Scientist: The target is a CdiI immunity protein domain-containing protein from Paraburkholderia: MKYYDLGQLIGGYFNEDFDYWGNTIEELVRACASGCTPEMINATVADIDRFKSDHAGNLDAAFEQEFGYQCDPTAWEQTTEAFLDKLKRLLLSE

The starting antibody Fv, numbered sequentially along its heavy (H:) and light (L:) chains, is: VH: EVQLLESGGGLVQPGGSLRLSCAASGFNLDYLILNWVRQAPGKGLEWVSSIDGNEGTTYYADSVKGRFTISRDNSKNTLYLQMNSLRAEDTAVYYCAGSYDIGSKMVWGQGTTVTVSS VL: DIQMTQSPSSLSASVGDRVTITCRSSQRIGKYLNWYQQKPGKAPKLLIFVASKLKSGVPSRFRGSGSETDFTLTISGLQPEDSATYYCQQSYSTPWTFGGGTKVEIK

Computed backbone of the complex, before any changes:
């Protein structure tokens, strides 16, 4: 499991029932973080960094392959890189 | 919504073996906690076995320990249940089910029927 | 293992009625409780997760409540299509355990 904690954030919150948690990326990340330990938050941030490093130059295709059935960043008006950067920024501000 | 599809059920004599498969389409099984849940005719739902998404730790109901083995093959995106030393009381519809660790979302397959007839 | 005690085992009610199904766990499970609806010959259908959140597409007449050890599923304004067996299930820890089920019949 290469990106386990990132997979939990995407699969658990950014799915077809996302609107239970909120209507913005900020609200969804806050909902997830409120139930996470600092260790889980740090692991998620590390997974984001590793995902970007592992897939430099191929980020969109890699994201679609790994998480595309749950989440499409363009539905949130983001590029894949901007989406991941925003997730990381929000997780670190909690 | 993603789809789980079970196969491998059938009629088998007591003491026999079967291997059930659960194929995922449209998503990667690696991040899920995966489960087999069964339902005997006219009875409630009974958890059978789980495989942890993070470390791959396996768990079994006491009624199946030592006889059943849960496993997954990441290259085929498929969950398995190897059932050995089958008994009449193992007769049931077997469902595969998956959930994420957080958010508590669940995905279920349609079930495959196992009949153990003495 | 966490034991889930569900009651009643069956009930009969009229269209339009309010019905209440309860589920009690043998230990504290926070809000990690799911409710399922199952019709004969079909796989269980998730209705409610995290004790109170309606799965997308589930009618608002279904409501879940409770936390820790005591949980309730309420159907307000019972409809003919609600005839089914309902199960609670804890998702707090492995092994997952289920309530014994509640069969709801329309009279």
């Amino acid at each position: 499991m290469k990106y386990y904690d990132l997979g939990q954030l995407i699969g658990g919150y950014f799915n077809e029932d996302f609107d239970y948690w909120g209507n913005t990326i900020e609200e969804l990340v806050r909902a997830c973080a409120s139930g996470c330990t600092p260790e889980m938050i740090n692991a998620t941030v590390a997974d984001i960094d590793r995902f970007k490093s592992d897939h430099a130059g191929n980020l969109d295709a890699a994201f679609e392959q790994e998480f595309g059935y749950q989440c499409d960043p363009t539905a949130w008006e983001q590029t894949t890189e901007a989406f991941l950067d925003k997730l990381k920024r929000l997780l670190l501000s909690e | 919504e993603v789809q789980l599809l079970e196969s491998g059920g059938g009629l088998v004599q007591p003491g026999g073996s079967l291997r059930l498969s659960c194929a995922a389409s449209g998503f990667n099984l690696d991040y899920l906690i995966l489960n087999w849940v069964r339902q005997a005719p006219g009875k409630g739902l009974e958890w059978v076995s789980s495989i942890d998404g993070n470390e791959g730790t396996t768990y079994y109901a006491d009624s199946v320990k030592g006889r059943f083995t849960i496993s997954r093959d990441n290259s085929k995106n498929t969950l398995y249940l190897q059932m050995n030393s089958l008994r009449a009381e193992d007769t049931a519809v077997y469902y595969c089910a998956g959930s994420y660790d957080i958010g508590s979302k669940m995905v279920w397959g349609q079930g495959t029927t196992v009949t153990v007839s003495s | 293992d966490i034991q889930m005690t569900q009651s009643p085992s069956s009930l009969s009610a009229s269209v339009g009625d309010r019905v209440t199904i309860t589920c009690r766990s043998s230990q504290r499970i926070g809000k990690y409780l799911n409710w399922y609806q199952q019709k004969p010959g079909k796989a269980p259908k998730l209705l409610i997760f995290v004790a109170s959140k309606l799965k997308s597409g589930v009618p608002s007449r279904f409501r879940g409540s409770g936390s820790e050890t005591d949980f309730t599923l309420t159907i307000s304004g019972l409809q003919p299509e609600d005839s089914a067996t309902y199960y609670c299930q804890q998702s707090y820890s492995t092994p997952w355990t289920f309530g014994g089920g509640t069969k709801v019949e329309i009279k």

Colleague: Every structure and binding outcome we discuss is a computational prediction, not a measurement.

Scientist: What does H:I102P + L:K53I do to the starting design?

Colleague: Predicted binding is reduced. In our reference, the best design so far, H:Ile102 in CDR-H3 rests against target Gln8 and Tyr13, and L:Lys53 in CDR-L2 against target Tyr20. The mutant has no reliable pose. Proline may distort the loop, but the two mutations cannot be separated here.

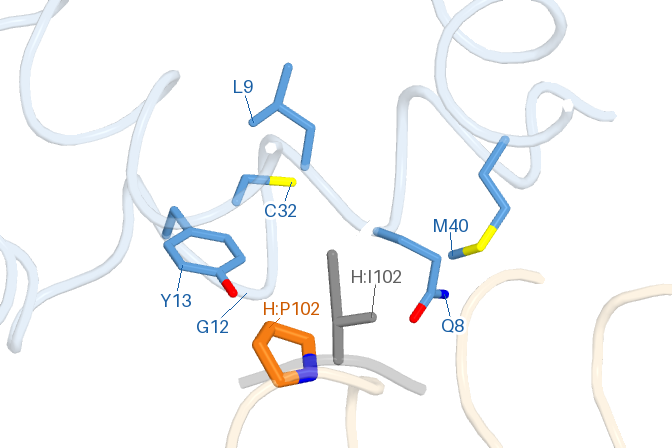
H:I102P near target Gln8 and Tyr13, with the old side chain gray, the new one orange and target residues blue. The close-ups each come from a single predicted structure, whose polar contacts are dashed; some don't hold up in repeat predictions, and the text doesn't count them.

Scientist: And L:S56N alone?

Colleague: Predicted binding is essentially unchanged. L:Ser56 makes a backbone hydrogen bond to target Asp17, while asparagine bonds to Asp17 and the Glu16 backbone. That brings no clear advantage, so the reference keeps serine.

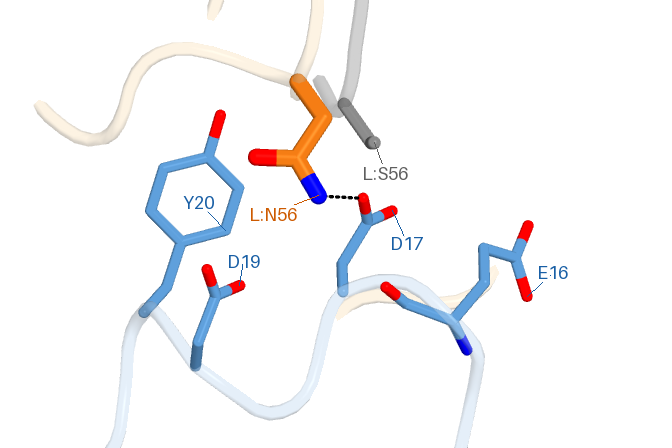
L:S56N beside target Glu16 and Asp17.

Scientist: What about H:N54H + H:I102F?

Colleague: The calculation rates it about level, and neither mutation is kept. Histidine in CDR-H2 leans on target Tyr4, as asparagine does. Phenylalanine exchanges isoleucine's contacts with target Gln8 and Tyr13 for one with Met40, apparently an even trade.

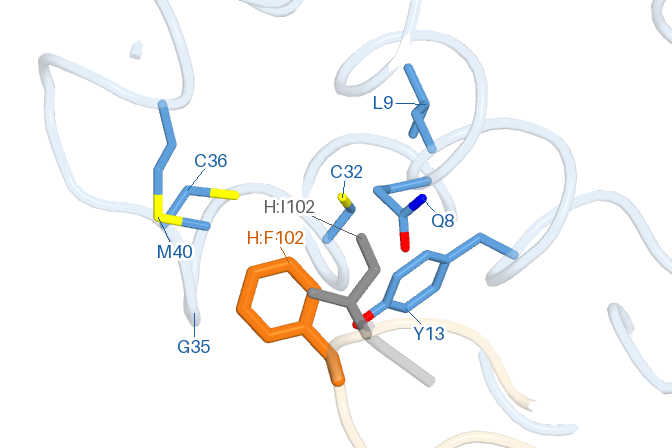
H:I102F among target Gln8, Tyr13 and Met40.

Scientist: How does H:D30E + H:Y31M fare in CDR-H1?

Colleague: It is expected to be a weaker binder. H:Asp30 touches target Met1, while H:Tyr31 nestles among target Tyr3, Tyr4, Gly7, Glu66 and Phe67, hydrogen bonding to Glu66 and, through its backbone, Gln8. The mutant cannot be placed with confidence. Methionine lacks both ring and hydroxyl, a plausible cause, though glutamate may contribute.

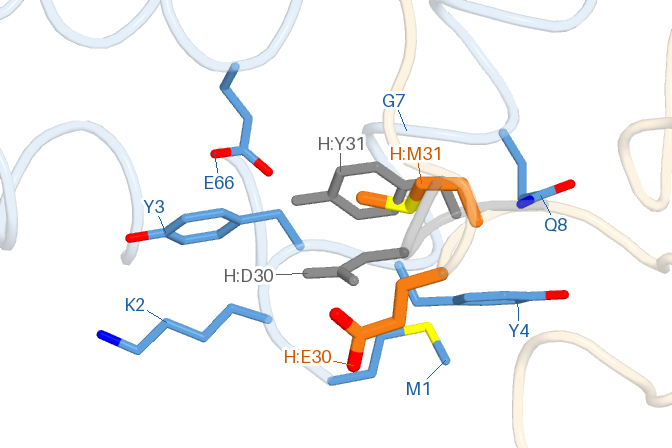
H:D30E + H:Y31M near target Met1, Tyr3, Tyr4 and Glu66.

Scientist: Suppose we take H:Y31G + H:I102T.

Colleague: That is disfavored by the calculation, with no dependable pose. Glycine removes the ring that fits among target Tyr3, Tyr4 and Phe67, and threonine offers less nonpolar surface to target Tyr13. Either loss could matter.

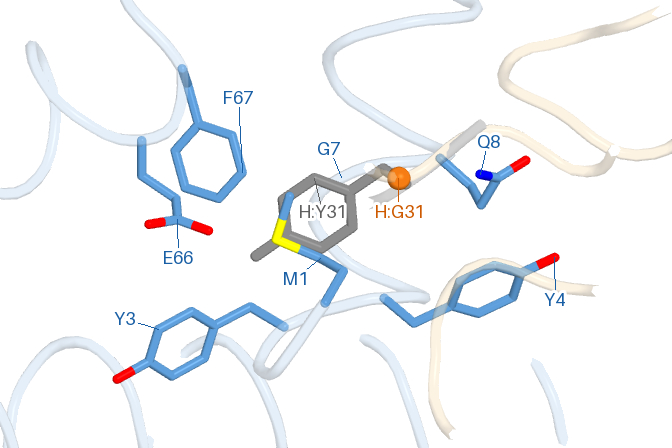
H:Y31G near target Tyr3, Tyr4, Glu66 and Phe67.

Scientist: And H:G103H + L:K55T?

Colleague: The pair is predicted to weaken binding. H:Gly103 grazes target Gly12, Tyr13 and Trp21, where histidine may lack room. L:Lys55 forms salt bridges with target Glu16 and Asp17, which neutral threonine cannot. Both explanations are inferences, since the mutant's placement is uncertain.

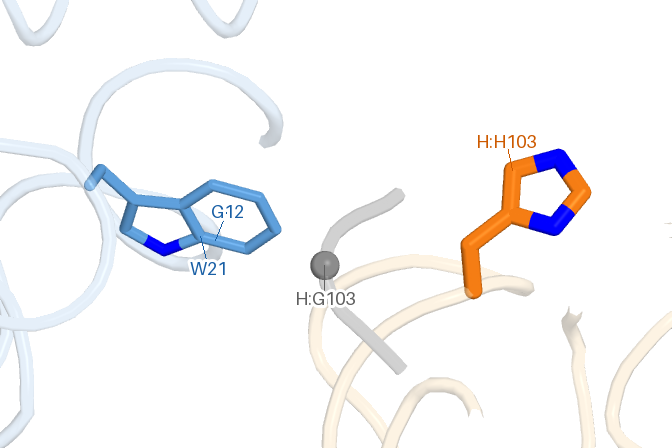
H:G103H laid onto the reference pose, beside target Gly12 and Trp21.

Scientist: What happens with H:Y100I + H:D101N?

Colleague: Predicted binding is reduced, and no trustworthy pose emerges. H:Tyr100 lies over target Gln8, Gly11 and Gly12, where the glycines leave a helix face that should suit a flat ring better than branched isoleucine. H:Asp101 hydrogen bonds to target Tyr4 and, by its backbone, Gln8. Asparagine could in principle do likewise, but is not tested alone.

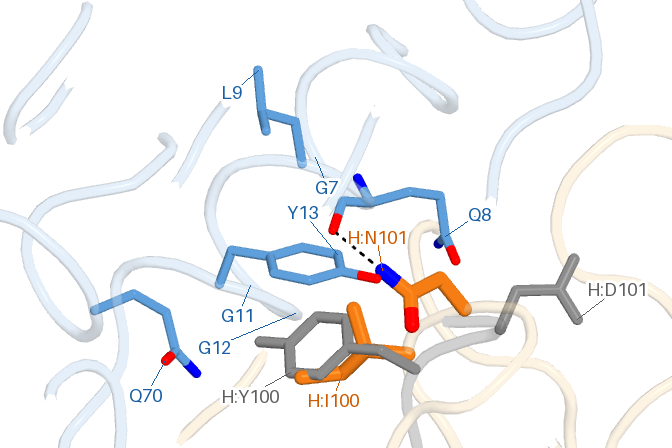
H:Y100I + H:D101N near target Gln8, Gly11 and Gly12.

Scientist: How about H:G26W + H:S104I?

Colleague: The modelled interface improves, and this becomes the reference. H:Gly26 in CDR-H1 only brushes target Tyr69, whereas tryptophan packs against it. H:Ser104 in CDR-H3 has no consistent contact, whereas isoleucine reaches target Trp21. Both plausibly help by covering aromatic surface, in unknown proportions.

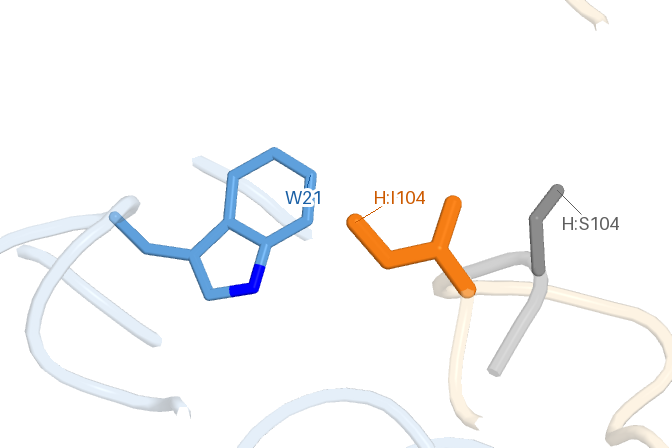
H:S104I beside target Trp21.

Scientist: From there, what does H:Y100H + H:I102M + L:S56A give?

Colleague: A weaker binder is expected, without a credible pose. H:Tyr100 now also hydrogen bonds to target Gln70, which the shorter histidine might not reach. Flexible methionine may fit target Gln8 and Tyr13 less snugly than H:Ile102. Alanine could retain L:Ser56's backbone bond to target Asp17, but no single mutation can be blamed.

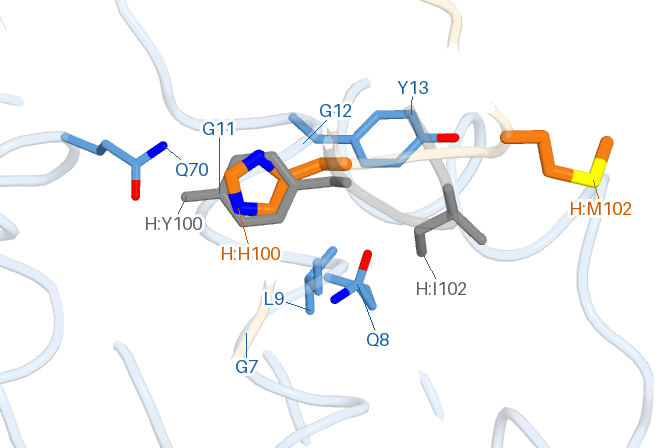
H:Y100H + H:I102M near target Gln8, Tyr13 and Gln70.

Scientist: And H:W26G + H:D101F?

Colleague: The modelled interface deteriorates. Restoring glycine gives up the packing on target Tyr69. Phenylalanine keeps the backbone bond to target Gln8, but loses aspartate's packing there and its hydrogen bond to target Tyr4. H:Ile104 also slips off target Trp21, so several losses coincide.

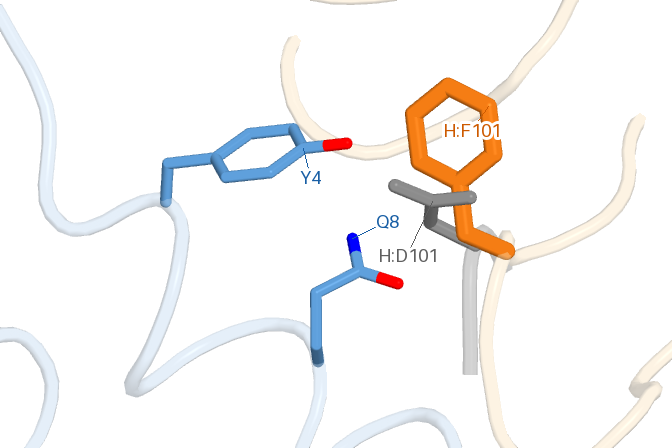
H:D101F beside target Tyr4 and Gln8.

Scientist: What about H:D30N by itself?

Colleague: Predicted binding is improved, and the reference takes on the mutation. H:Asp30 sits close to target Glu66, another negative charge. Asparagine keeps the contact with target Met1 and probably helps by removing that repulsion. H:Asn28 shifts its hydrogen bond to the target Glu66 backbone and meets Tyr69, while H:Ile104 gains a backbone bond with target Gly12. L:Ser56 loses its backbone bond to target Asp17.

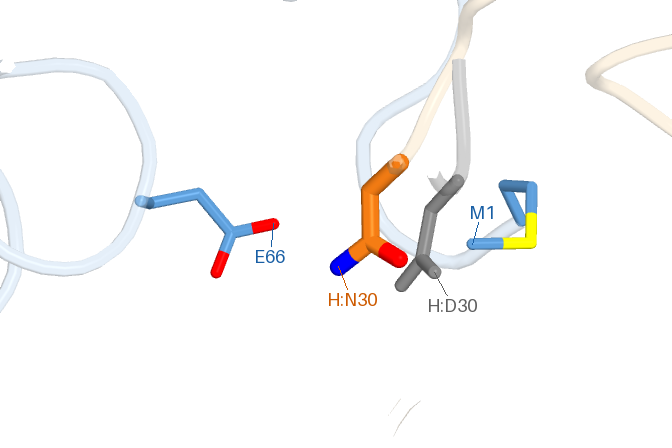
H:D30N near target Met1 and Glu66.

Scientist: How does H:F27A + H:Y31F + H:G103P compare?

Colleague: The calculation disfavors it. Alanine loses H:Phe27's contact with target Tyr69. Phenylalanine at H:31 retains much of tyrosine's packing but, lacking the hydroxyl, drops the hydrogen bonds to target Glu66 and the Tyr3 backbone. Proline makes no lasting contact, and H:Tyr100 loses its bond to target Gln70. These losses seem to outweigh H:Lys105's new links to target Asn15 and Asp17.

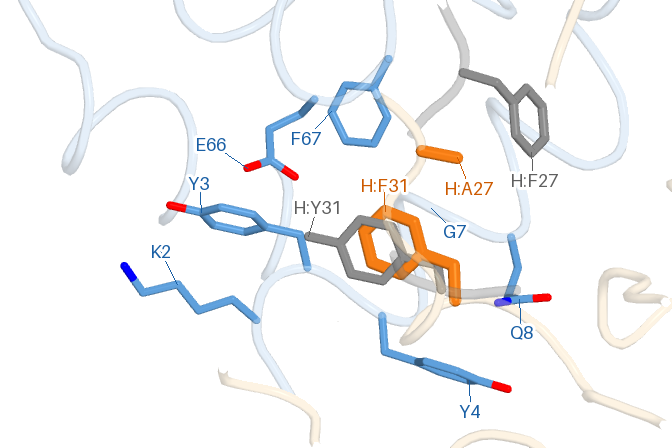
H:F27A + H:Y31F near target Tyr3, Tyr4, Glu66 and Phe67.

Scientist: And H:N54H + L:K53R?

Colleague: Predicted binding stays about the same, so the reference stands. Arginine keeps the contact with target Tyr20 and adds salt bridges to Asp17 and Asp19. Histidine stays on target Tyr4 but loses a backbone bond with Met1, and H:Asn28 and H:Tyr31 also shed hydrogen bonds. Gains and losses may cancel.

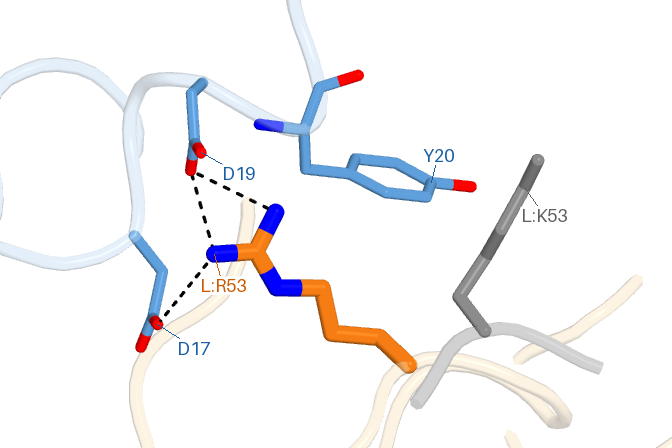
L:K53R beside target Asp17, Asp19 and Tyr20.

Scientist: What comes of H:I33D + L:K53I + L:S56M?

Colleague: The combination is predicted to strengthen binding, and all three enter the reference. L:Ile53 covers target Trp21 as well as Tyr20, a sensible match of nonpolar surfaces. L:Met56 trades a hydrogen bond to target Asp17 for a backbone bond to Tyr20. H:Asp33 only skims target Tyr4, so contacts say little about its role. H:Ile104 adds packing on target Gly12 and Tyr13, and H:Lys105 pairs with Asp17, though H:Phe27, H:Asn28 and H:Asp101 each lose a contact.

The credit is shared. Since L:K53I also appears in the disfavored mutant with H:I102P, proline looks the likelier problem there, although the backgrounds differ.

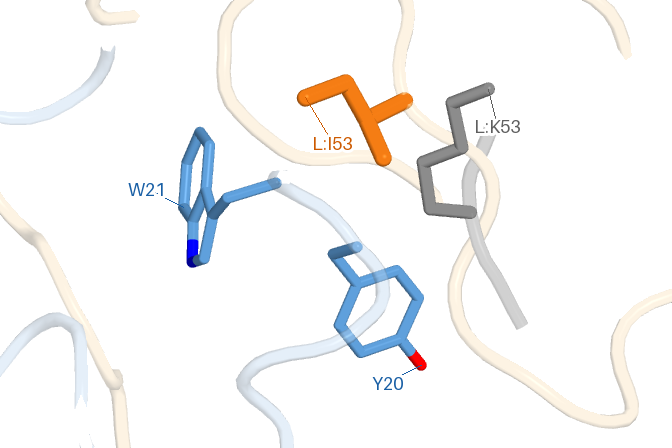
L:K53I beside target Tyr20 and Trp21.

Scientist: And H:W26L + H:D101Y?

Colleague: This mutant is expected to bind more weakly. Leucine hardly touches target Tyr69, but by now the same is true of tryptophan. Tyrosine keeps the backbone bond to target Gln8 and adds packing on Gln8, Tyr13, Cys32, Cys36 and Met40. The contacts do not explain the decline.

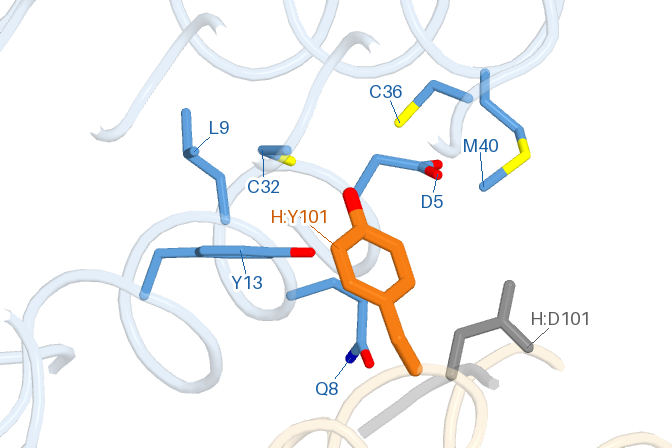
H:D101Y among target Gln8, Tyr13, Cys32, Cys36 and Met40.

Scientist: Which design is best overall?

Colleague: The one carrying H:G26W + H:D30N + H:I33D + H:S104I + L:K53I + L:S56M. Its predicted binding is far better than the start's, with moderate confidence in the modelled interface: VH: EVQLLESGGGLVQPGGSLRLSCAASWFNLNYLDLNWVRQAPGKGLEWVSSIDGNEGTTYYADSVKGRFTISRDNSKNTLYLQMNSLRAEDTAVYYCAGSYDIGIKMVWGQGTTVTVSS VL: DIQMTQSPSSLSASVGDRVTITCRSSQRIGKYLNWYQQKPGKAPKLLIFVASILKMGVPSRFRGSGSETDFTLTISGLQPEDSATYYCQQSYSTPWTFGGGTKVEIK

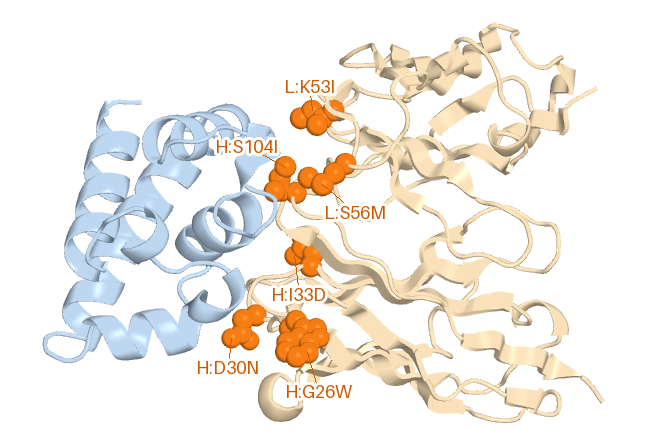
The final complex, with the target pale blue, the binder pale orange and side chains that differ from the start as orange spheres.

Scientist: So what does this target want from a binder?

Colleague: The predictions favor tyrosines at H:31 and H:100. Their rings lie along the target helix spanning Tyr4 to Gly12, and they hydrogen bond to target Glu66 and Gln70, respectively. The backbones of H:31 and H:101 engage target Gln8, and H:Asn54 rests on target Tyr4.

Around target Tyr13, Tyr20 and Trp21, they favor nonpolar side chains, supplied by H:Ile104, L:Ile53 and the framework's L:Phe49. Charge should complement the target, with H:Lys105 and L:Lys55 facing its Glu16 and Asp17 patch and neutral asparagine at H:30 near its Glu66. That asparagine is the only gain isolated to one mutation.

They argue against replacing either tyrosine or L:Lys55, placing proline at H:102 or H:103, enlarging H:Gly103, or putting an aromatic ring at H:101, although each of those warnings comes from combined mutations. Extra contacts alone do not ensure better predicted binding.